# Reading an Interface by Mutation: A Binder for a DUF952 Domain Protein

The target is a DUF952 domain-containing protein from Streptomyces, and the binder is an 80-residue minibinder.

Target sequence: MLFHVVPLDDWLHAPDRPYAPRALAEEGFIPCTADEELALAVADAHFRDAVGPVMALMIDERRLDARVCWEPAPRIHGRVNRSAVAGMLEVRRDADGRAVEFALWS

Starting binder, the first parent sequence: MSERKERLAEEVLELADEAAQRMLGGIELKYYGKWVLRKVVEEGESLAYVRRHRARIESHSESVRENSEPIFDRLEEIAA

Here is the predicted structure of the unmutated complex.
């Protein structure tokens, strides 16, 4: 399972197409983490000022069309087909924007 | 929360589920609507907060705007 932190607004962009964040165009890959705790740390470090919900996408690499390179960290080298997303976790942020926990999805 | 606001919150959840079933991006709209509902009901966010998020959601596409309208109408009533 790969985890990718994204503002929900960015995920909503072009929902009829594979997901292609700015990082893919700028870096050549989509940065991911191998576990939830690292994903929460990424949200805390880089998404404090995000407007609206911040999500961790749960990406099943077995459903993913793009290649994954695991070293030094998991990276997706292409767009994410939406069928590869097995779930989403909401990153709960406090008043200062700190990522404090994942909220239960109901 | 008043009985009227409880019914409005139930309507928000129903409308969010309907959007998730009928449109591309509907699951995401469902999540955004439920997230705003929690902000208002549990965290006490204002009508202005709801309107700011409504404007943001409506900027995506005409389909998103149209399908979010009934959801945000109720969210504004709850936050009023």

Every structure and every verdict on binding below is computed; none has been tested in the laboratory.

## Binder helix 2, around position 28

The first candidate carries one mutation, E28D, on helix 2 of the binder. The acid stays, but its side chain is one carbon shorter. Does it help?

Result: E28D is predicted to diminish binding, so the parent sequence stands. In the parent model, E28 packs against the target's L8, W11 and L12 and hydrogen-bonds to W11. The candidate's model settles on no reliable placement, so its new contacts can't be read. Perhaps the shorter aspartate reaches this patch less well.

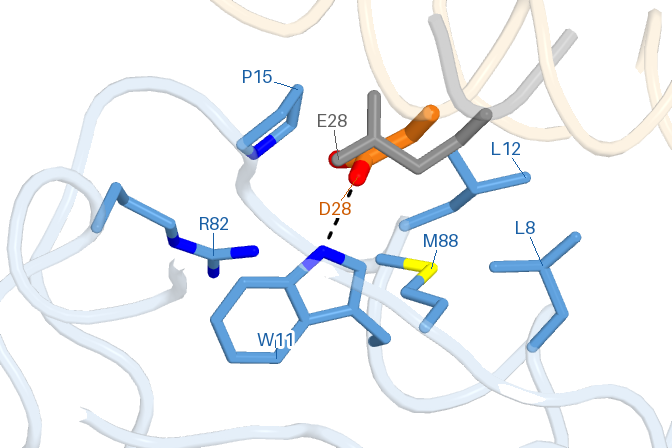
E28D beside the target's L8, W11 and L12, with the old side chain in gray, the new one in orange and the target's residues in blue. Only one of the repeated predictions is pictured each time, with dashes for its possible hydrogen bonds; the description keeps to bonds found in a majority of the models.

What if the same position loses its charge while two neighbours on helix 2 change as well? The next candidate combines E28M, Y31F and K34R.

Result: this candidate is less likely to bind, by the model, and is set aside. In the parent, Y31 packs on the target's W105, and K34 hydrogen-bonds to the backbone of S106. The new placement is again unreliable. Methionine can't replace E28's hydrogen bond to W11, which may contribute, but the three mutations can't be separated.

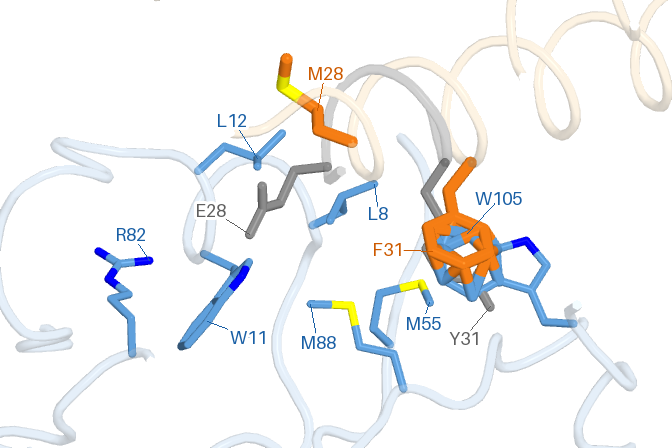
E28M and Y31F near the target's W11, M88 and W105.

Now E28D returns with two partners, Y32S and K34Y, all on helix 2. Serine is far smaller than tyrosine, and K34Y trades a positive charge for a ring. Better or worse?

Result: the predicted loss is large, and the parent sequence is unchanged. Its Y32 packs on the target's L8 and P53, a surface that small, polar serine would probably cover poorly. No dependable pose emerges, and the trio shares the blame.

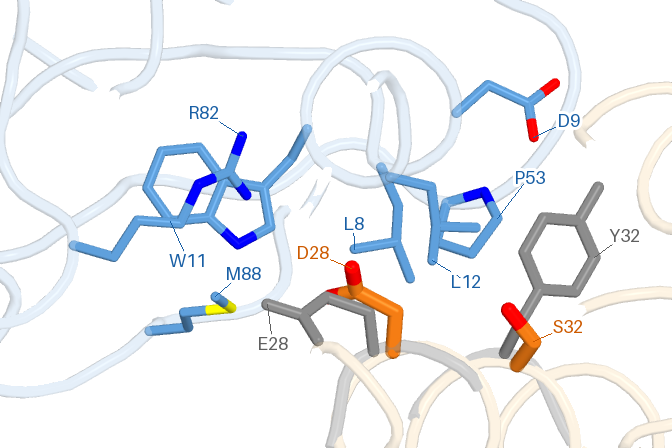
E28D and Y32S, laid onto the earlier design's pose, near the target's L8, W11 and P53.

## Binder helix 2, positions 31 to 38

Y32G tests position 32 alone, removing the whole side chain. How much does the tyrosine matter?

Result: a great deal, by the model; Y32G is predicted to diminish binding strongly and is dropped. Glycine has no side chain to cover the target's L8 and P53, which is a likely reason, although the candidate's own contacts remain unresolved.

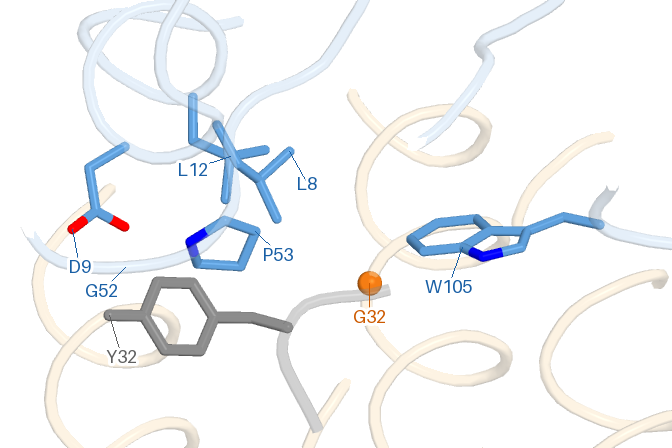
Y32G near the target's L8, G52 and P53.

Further along helix 2, R38A replaces a long, positively charged side chain with a small neutral one. Is the charge useful?

Result: R38A is predicted to weaken binding, so R38 stays. In the parent model, R38 forms a salt bridge with the target's E90 but also lies close to R92, which has the same charge. Alanine gives up the attraction along with the repulsion, and losing the former may cost more. The new pose is too uncertain to confirm this.

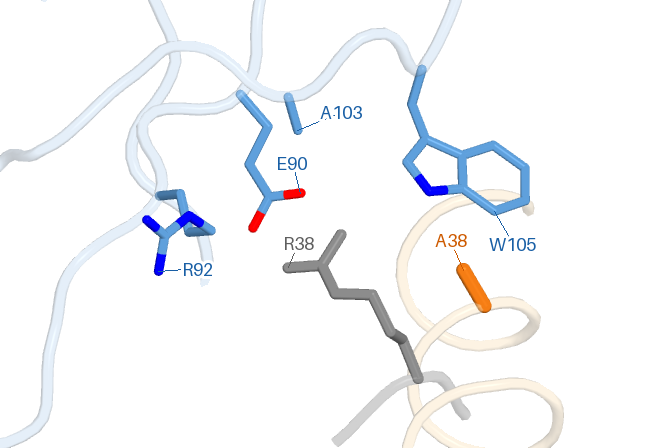
R38A near the target's E90 and R92.

Could more hydrophobic surface make up for lost charge? This candidate joins Y31H, K34F and R38I, all on helix 2.

Result: it is much less likely to bind, by the model, and the parent sequence remains. The mutations replace the residues that pack on the target's W105, hydrogen-bond to the backbone of S106 and pair with E90. Two positive charges vanish, which may hurt beside acidic E90. With no settled placement, no single change can be held responsible.

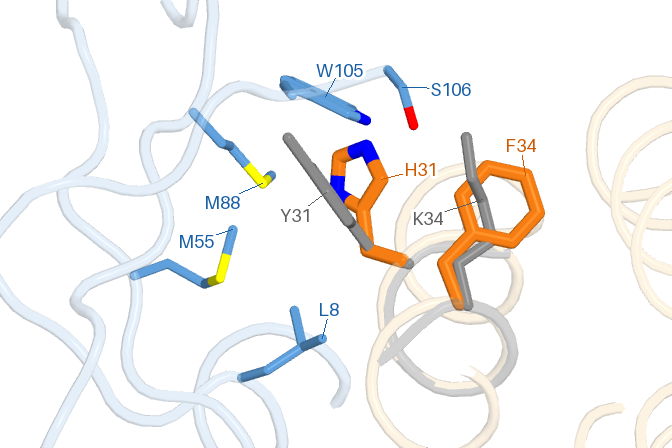
Y31H and K34F, laid onto the earlier design's pose, near the target's M55, W105 and S106.

Back at position 32, Y32H keeps an aromatic ring but makes it smaller and more polar. Is any ring enough?

Result: apparently not, since Y32H brings a large predicted drop and is rejected. Histidine may cover the target's L8 and P53 less fully than tyrosine does, though its actual contacts can't be read with any assurance.

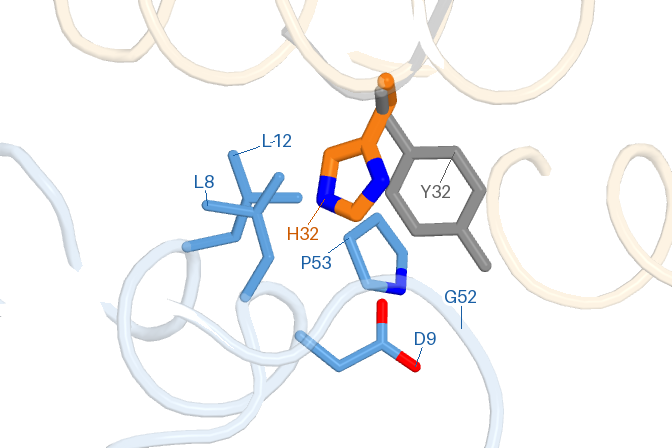
Y32H, laid onto the earlier design's pose, near the target's L8 and P53.

## The binder's loop before helix 2, and position 32

L24P lies in the loop leading into helix 2 and swaps a flexible hydrophobic residue for a rigid one. Does the loop tolerate it?

Result: L24P is predicted to boost binding and enters the parent sequence. Old and new residues both pack on the target's P15 and D16, so contacts at this position don't explain the gain. Elsewhere, E28 adds packing on M88. Proline's rigidity may help to hold the loop in shape.

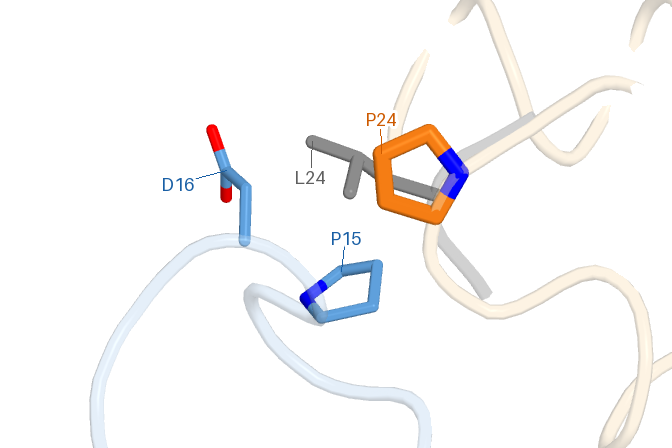
L24P near the target's P15 and D16.

With P24 in place, Y32M offers a long, flexible, hydrophobic side chain at position 32. Can it stand in for the tyrosine?

Result: Y32M is far less likely to bind, by the model, and P24 alone is kept. Methionine is greasy enough for the target's L8 and P53, so hydrophobicity alone seems insufficient; the missing aromatic ring may matter. The pose is unresolved.

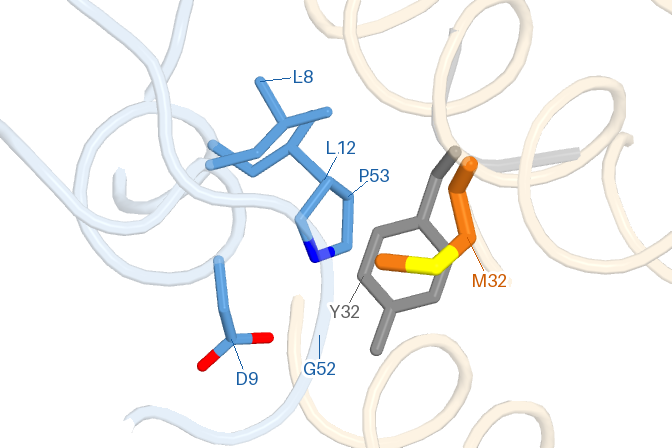
Y32M, laid onto the earlier design's pose, near the target's L8 and P53.

## Binder helix 3 and the loop after it

I57F, on helix 3, exchanges a branched aliphatic side chain for a larger aromatic one. Is there room for it?

Result: the predicted improvement is large, and F57 joins the parent sequence. I57 only grazes the target's L12, whereas F57 packs on both D9 and L12. Its bigger ring probably covers more surface. Binder residues I27 and E28 also gain packing on W105, and L29 gains L12, while R38 loses its contacts with E90 and R92.

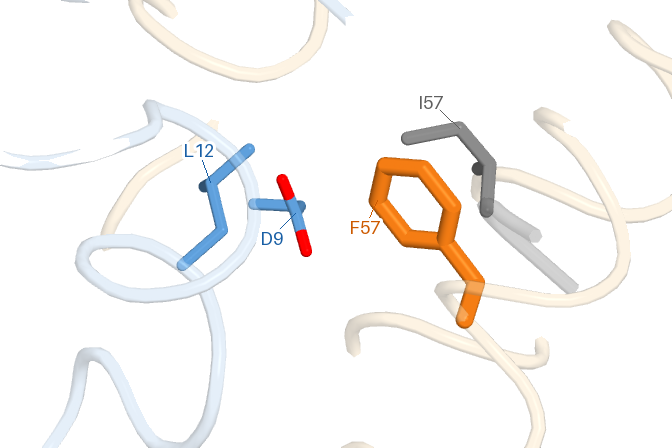
I57F near the target's D9 and L12.

The next candidate spans three regions: E28Y on helix 2, H53L on helix 3 and S59G in the following loop. What does the set do?

Result: together they are predicted to boost binding, and all three are adopted. Y28 keeps E28's packing on the target's L8, W11, L12, M88 and W105 but gives up the hydrogen bond to W11. L53 packs on V51, as H53 did. G59 loses the backbone hydrogen bond that S59 makes to H13. Binder Y32 gains a hydrogen bond to D9. An aromatic ring suits the hydrophobic patch under position 28, a plausible but unisolated source of the gain.

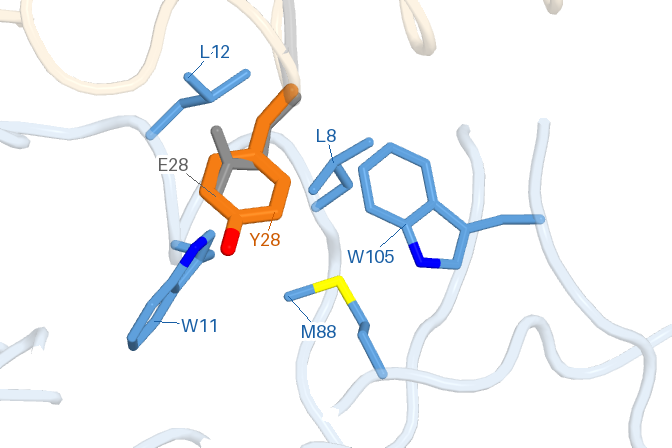
E28Y near the target's L8, W11, M88 and W105.

## Binder helices 2 and 3 together

Can the rings be rearranged? Y28W enlarges one, Y31F strips a hydroxyl from another, and F57P removes a third from helix 3.

Result: the predicted loss is large, so the parent sequence keeps all three residues. W28 no longer packs on the target's L8. F31 retains W105 but loses M55, S106 and both its packing and hydrogen bond with E90. P57 makes no steady contact, where F57 packed on D9 and L12. Proline tends to disrupt helices, which may add to the damage, but the shares can't be divided.

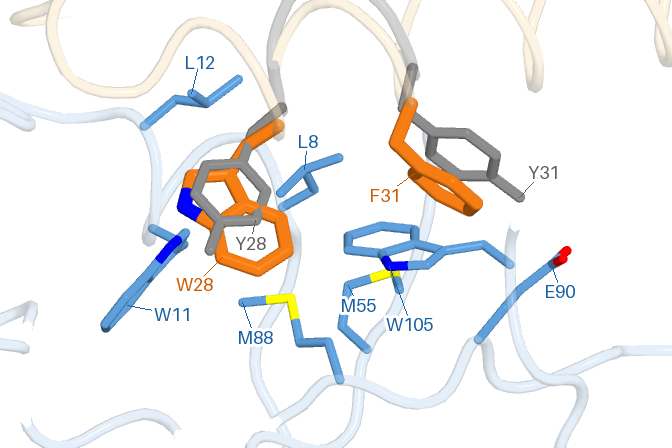
Y28W and Y31F near the target's L8, M55, E90 and W105.

R56Y, on helix 3, trades a positive charge for a neutral aromatic ring. Which does this spot prefer?

Result: the charge, it seems, as R56Y is predicted to diminish binding severely and is discarded. R56 packs on the target's D9 and V51 and forms salt bridges with D9 and D10. Tyrosine can't form those ionic pairs, a likely cost, though its placement is unclear.

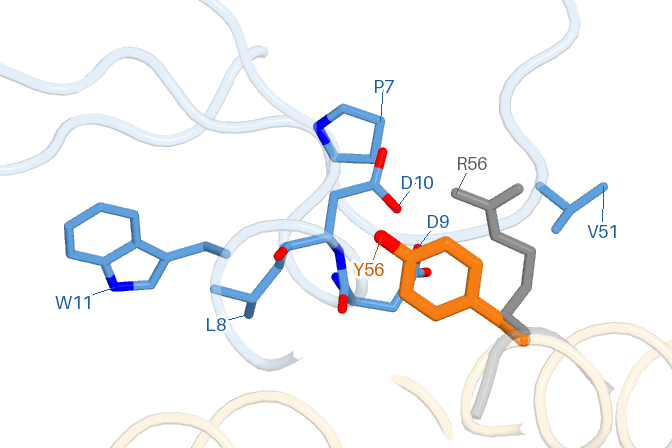
R56Y, laid onto the earlier design's pose, near the target's D9, D10 and V51.

If acidic D9 is close by, might a positive charge work at position 32? Y32K tries it.

Result: Y32K is much less likely to bind, by the model, and Y32 remains. In this parent, Y32 packs on the target's L8, D9, L12 and P53 and hydrogen-bonds to D9. Lysine's charge could suit D9, but its chain is probably a poor match for the hydrophobic neighbours. No reliable pose shows where it goes.

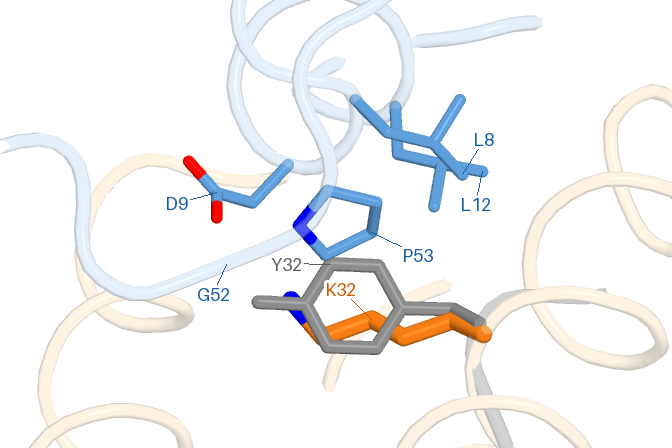
Y32K, laid onto the earlier design's pose, near the target's L8, D9 and P53.

## The binder's loop and helix 2 once more

G25W puts a large ring in the loop, while Y28F and L29I make small changes on helix 2. Does the added bulk pay?

Result: the trio is predicted to weaken binding and is not kept. W25 packs on the target's P15 and hydrogen-bonds to D16, but neighbouring P24 loses its packing on both. F28 and I29 preserve the packing of the residues they replace, and Y31 loses S106. Bulky W25 may simply displace P24, so that new contacts replace old ones.

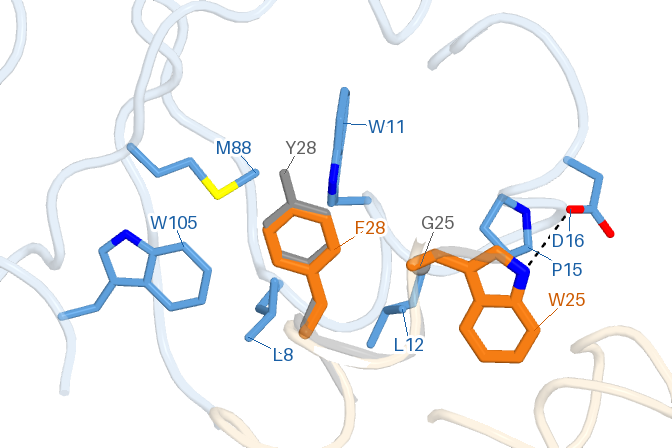
Y28F and G25W near the target's W11, P15, D16 and W105.

What if position 28 returns to glutamate in the improved background? Y28E comes with L53F and F57L on helix 3.

Result: this candidate fares far worse in the prediction, and the parent is unchanged. E28 recovers a hydrogen bond to the target's W11 but loses packing on L12 and W105. F53 adds G52 to V51, whereas L57 drops D9 and merely grazes L12. The loss of two aromatic rings may outweigh the regained hydrogen bond, though the set doesn't show which matters more.

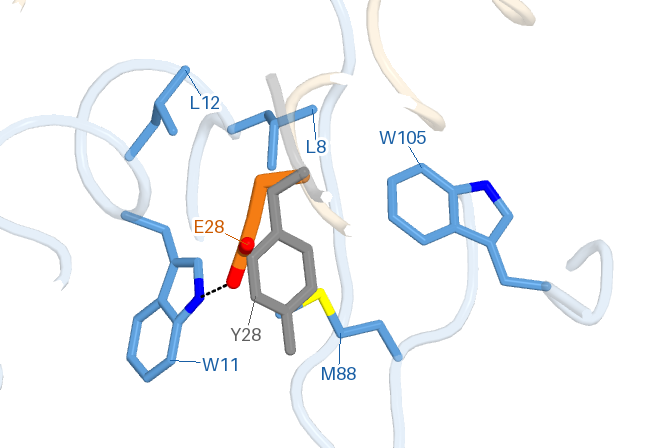
Y28E near the target's L8, W11, L12 and W105.

R56Y reappears beside R52L on helix 3 and H60N in the loop after it. Do the partners rescue it?

Result: no, the predicted drop is again large, and none of the three is retained. L52 loses R52's packing on the target's V51. Y56 still packs on D9 but lacks both salt bridges. N60 hydrogen-bonds to the backbone of A14, where H60 bonded to that of D9 and packed on L12 and H13. Loss of positive charge near two aspartates is again a likely factor.

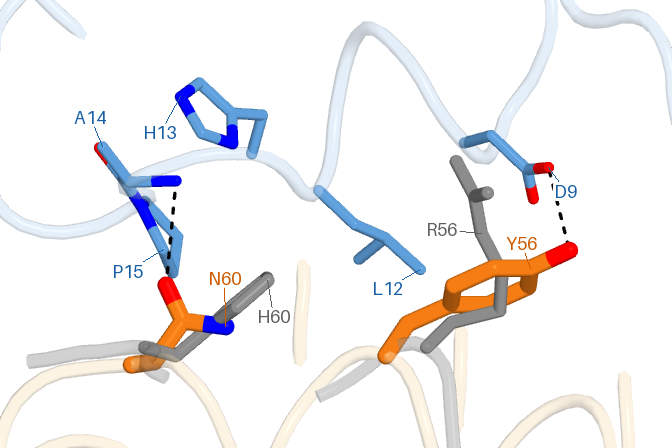
H60N and R56Y near the target's D9, H13 and A14, with the old binder laid onto the new pose.

## Binder positions 56, 28, 31 and 61

R56A asks what happens when position 56 becomes both small and neutral.

Result: R56A is predicted to diminish binding, though less drastically than R56Y, and R56 stays. A56 still packs on the target's D9, but V51 and the salt bridges with D9 and D10 are gone. Y32's hydrogen bond to D9 and K34's to the backbone of S106 disappear too. The missing charge probably matters here as well.

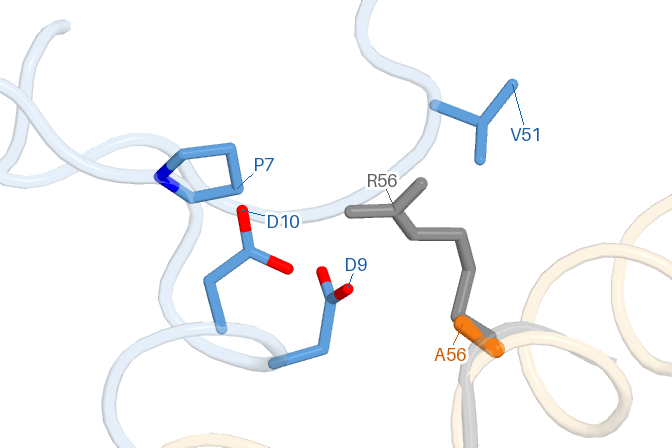
R56A near the target's D9, D10 and V51.

Finally, Y28M and Y31W alter helix 2, while S61M lengthens a side chain in the loop after helix 3. Is this a better spread of hydrophobic surface?

Result: the candidate is less likely to bind, by the model, and the parent sequence stands. M28 loses packing on the target's L12 and W105. W31 gains L8 and P53 but loses M55, S106 and the hydrogen bond to E90. M61 keeps its backbone hydrogen bond with H13 and adds packing on P15 and D16. Less aromatic cover at position 28 may contribute, but the effects are entangled.

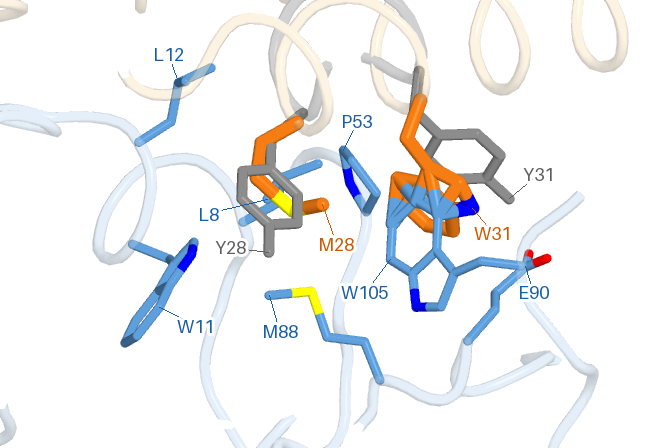
Y28M and Y31W near the target's L12, M88, E90 and W105.

The best design overall carries L24P, E28Y, H53L, I57F and S59G, and is predicted to bind far better than the start: MSERKERLAEEVLELADEAAQRMPGGIYLKYYGKWVLRKVVEEGESLAYVRRLRARFEGHSESVRENSEPIFDRLEEIAA

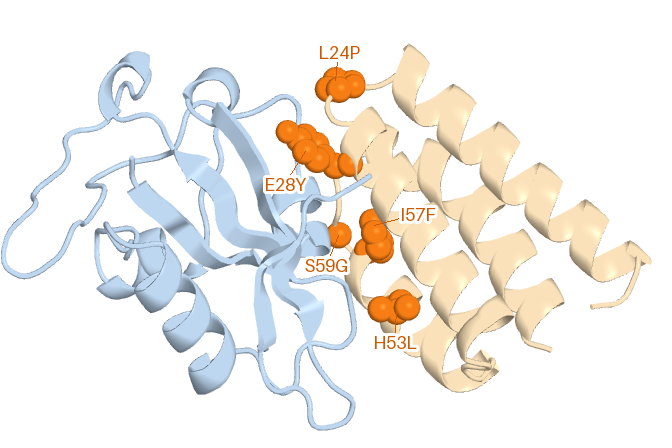
The whole final complex, with the target in pale blue, the binder in pale orange and the side chains that differ from the start as orange spheres.

## What this target wants from a binder

The predictions favor an aromatic core on helices 2 and 3. Position 32 gives the clearest lesson: tyrosine serves the target's L8, D9, L12 and P53, and glycine, histidine, methionine and lysine each bring a large predicted loss on their own. Phenylalanine is untested there. At position 57, phenylalanine greatly outperforms isoleucine over D9 and L12; leucine and proline appear only in losing combinations.

Position 28 favors a broad ring over L8, W11, L12, M88 and W105, but tyrosine arrived there with two other mutations, so its own share is unknown. Y31 and K34 serve the side near E90, W105 and S106. Their replacements failed only in groups, so keeping them is prudent rather than proven.

Position 56 needs a positive charge facing D9 and D10, and a neutral ring looks worse than a small side chain. R38 is subtler: removing it hurt the starting design, yet its salt bridge with E90 is absent from the best model and present in several weaker ones. That contact alone is a poor guide.

In the loop, proline at position 24 suits P15 and D16. What to avoid is trading Y32's ring or R56's charge for generic bulk, or counting a new contact as a gain before checking what its neighbours lose.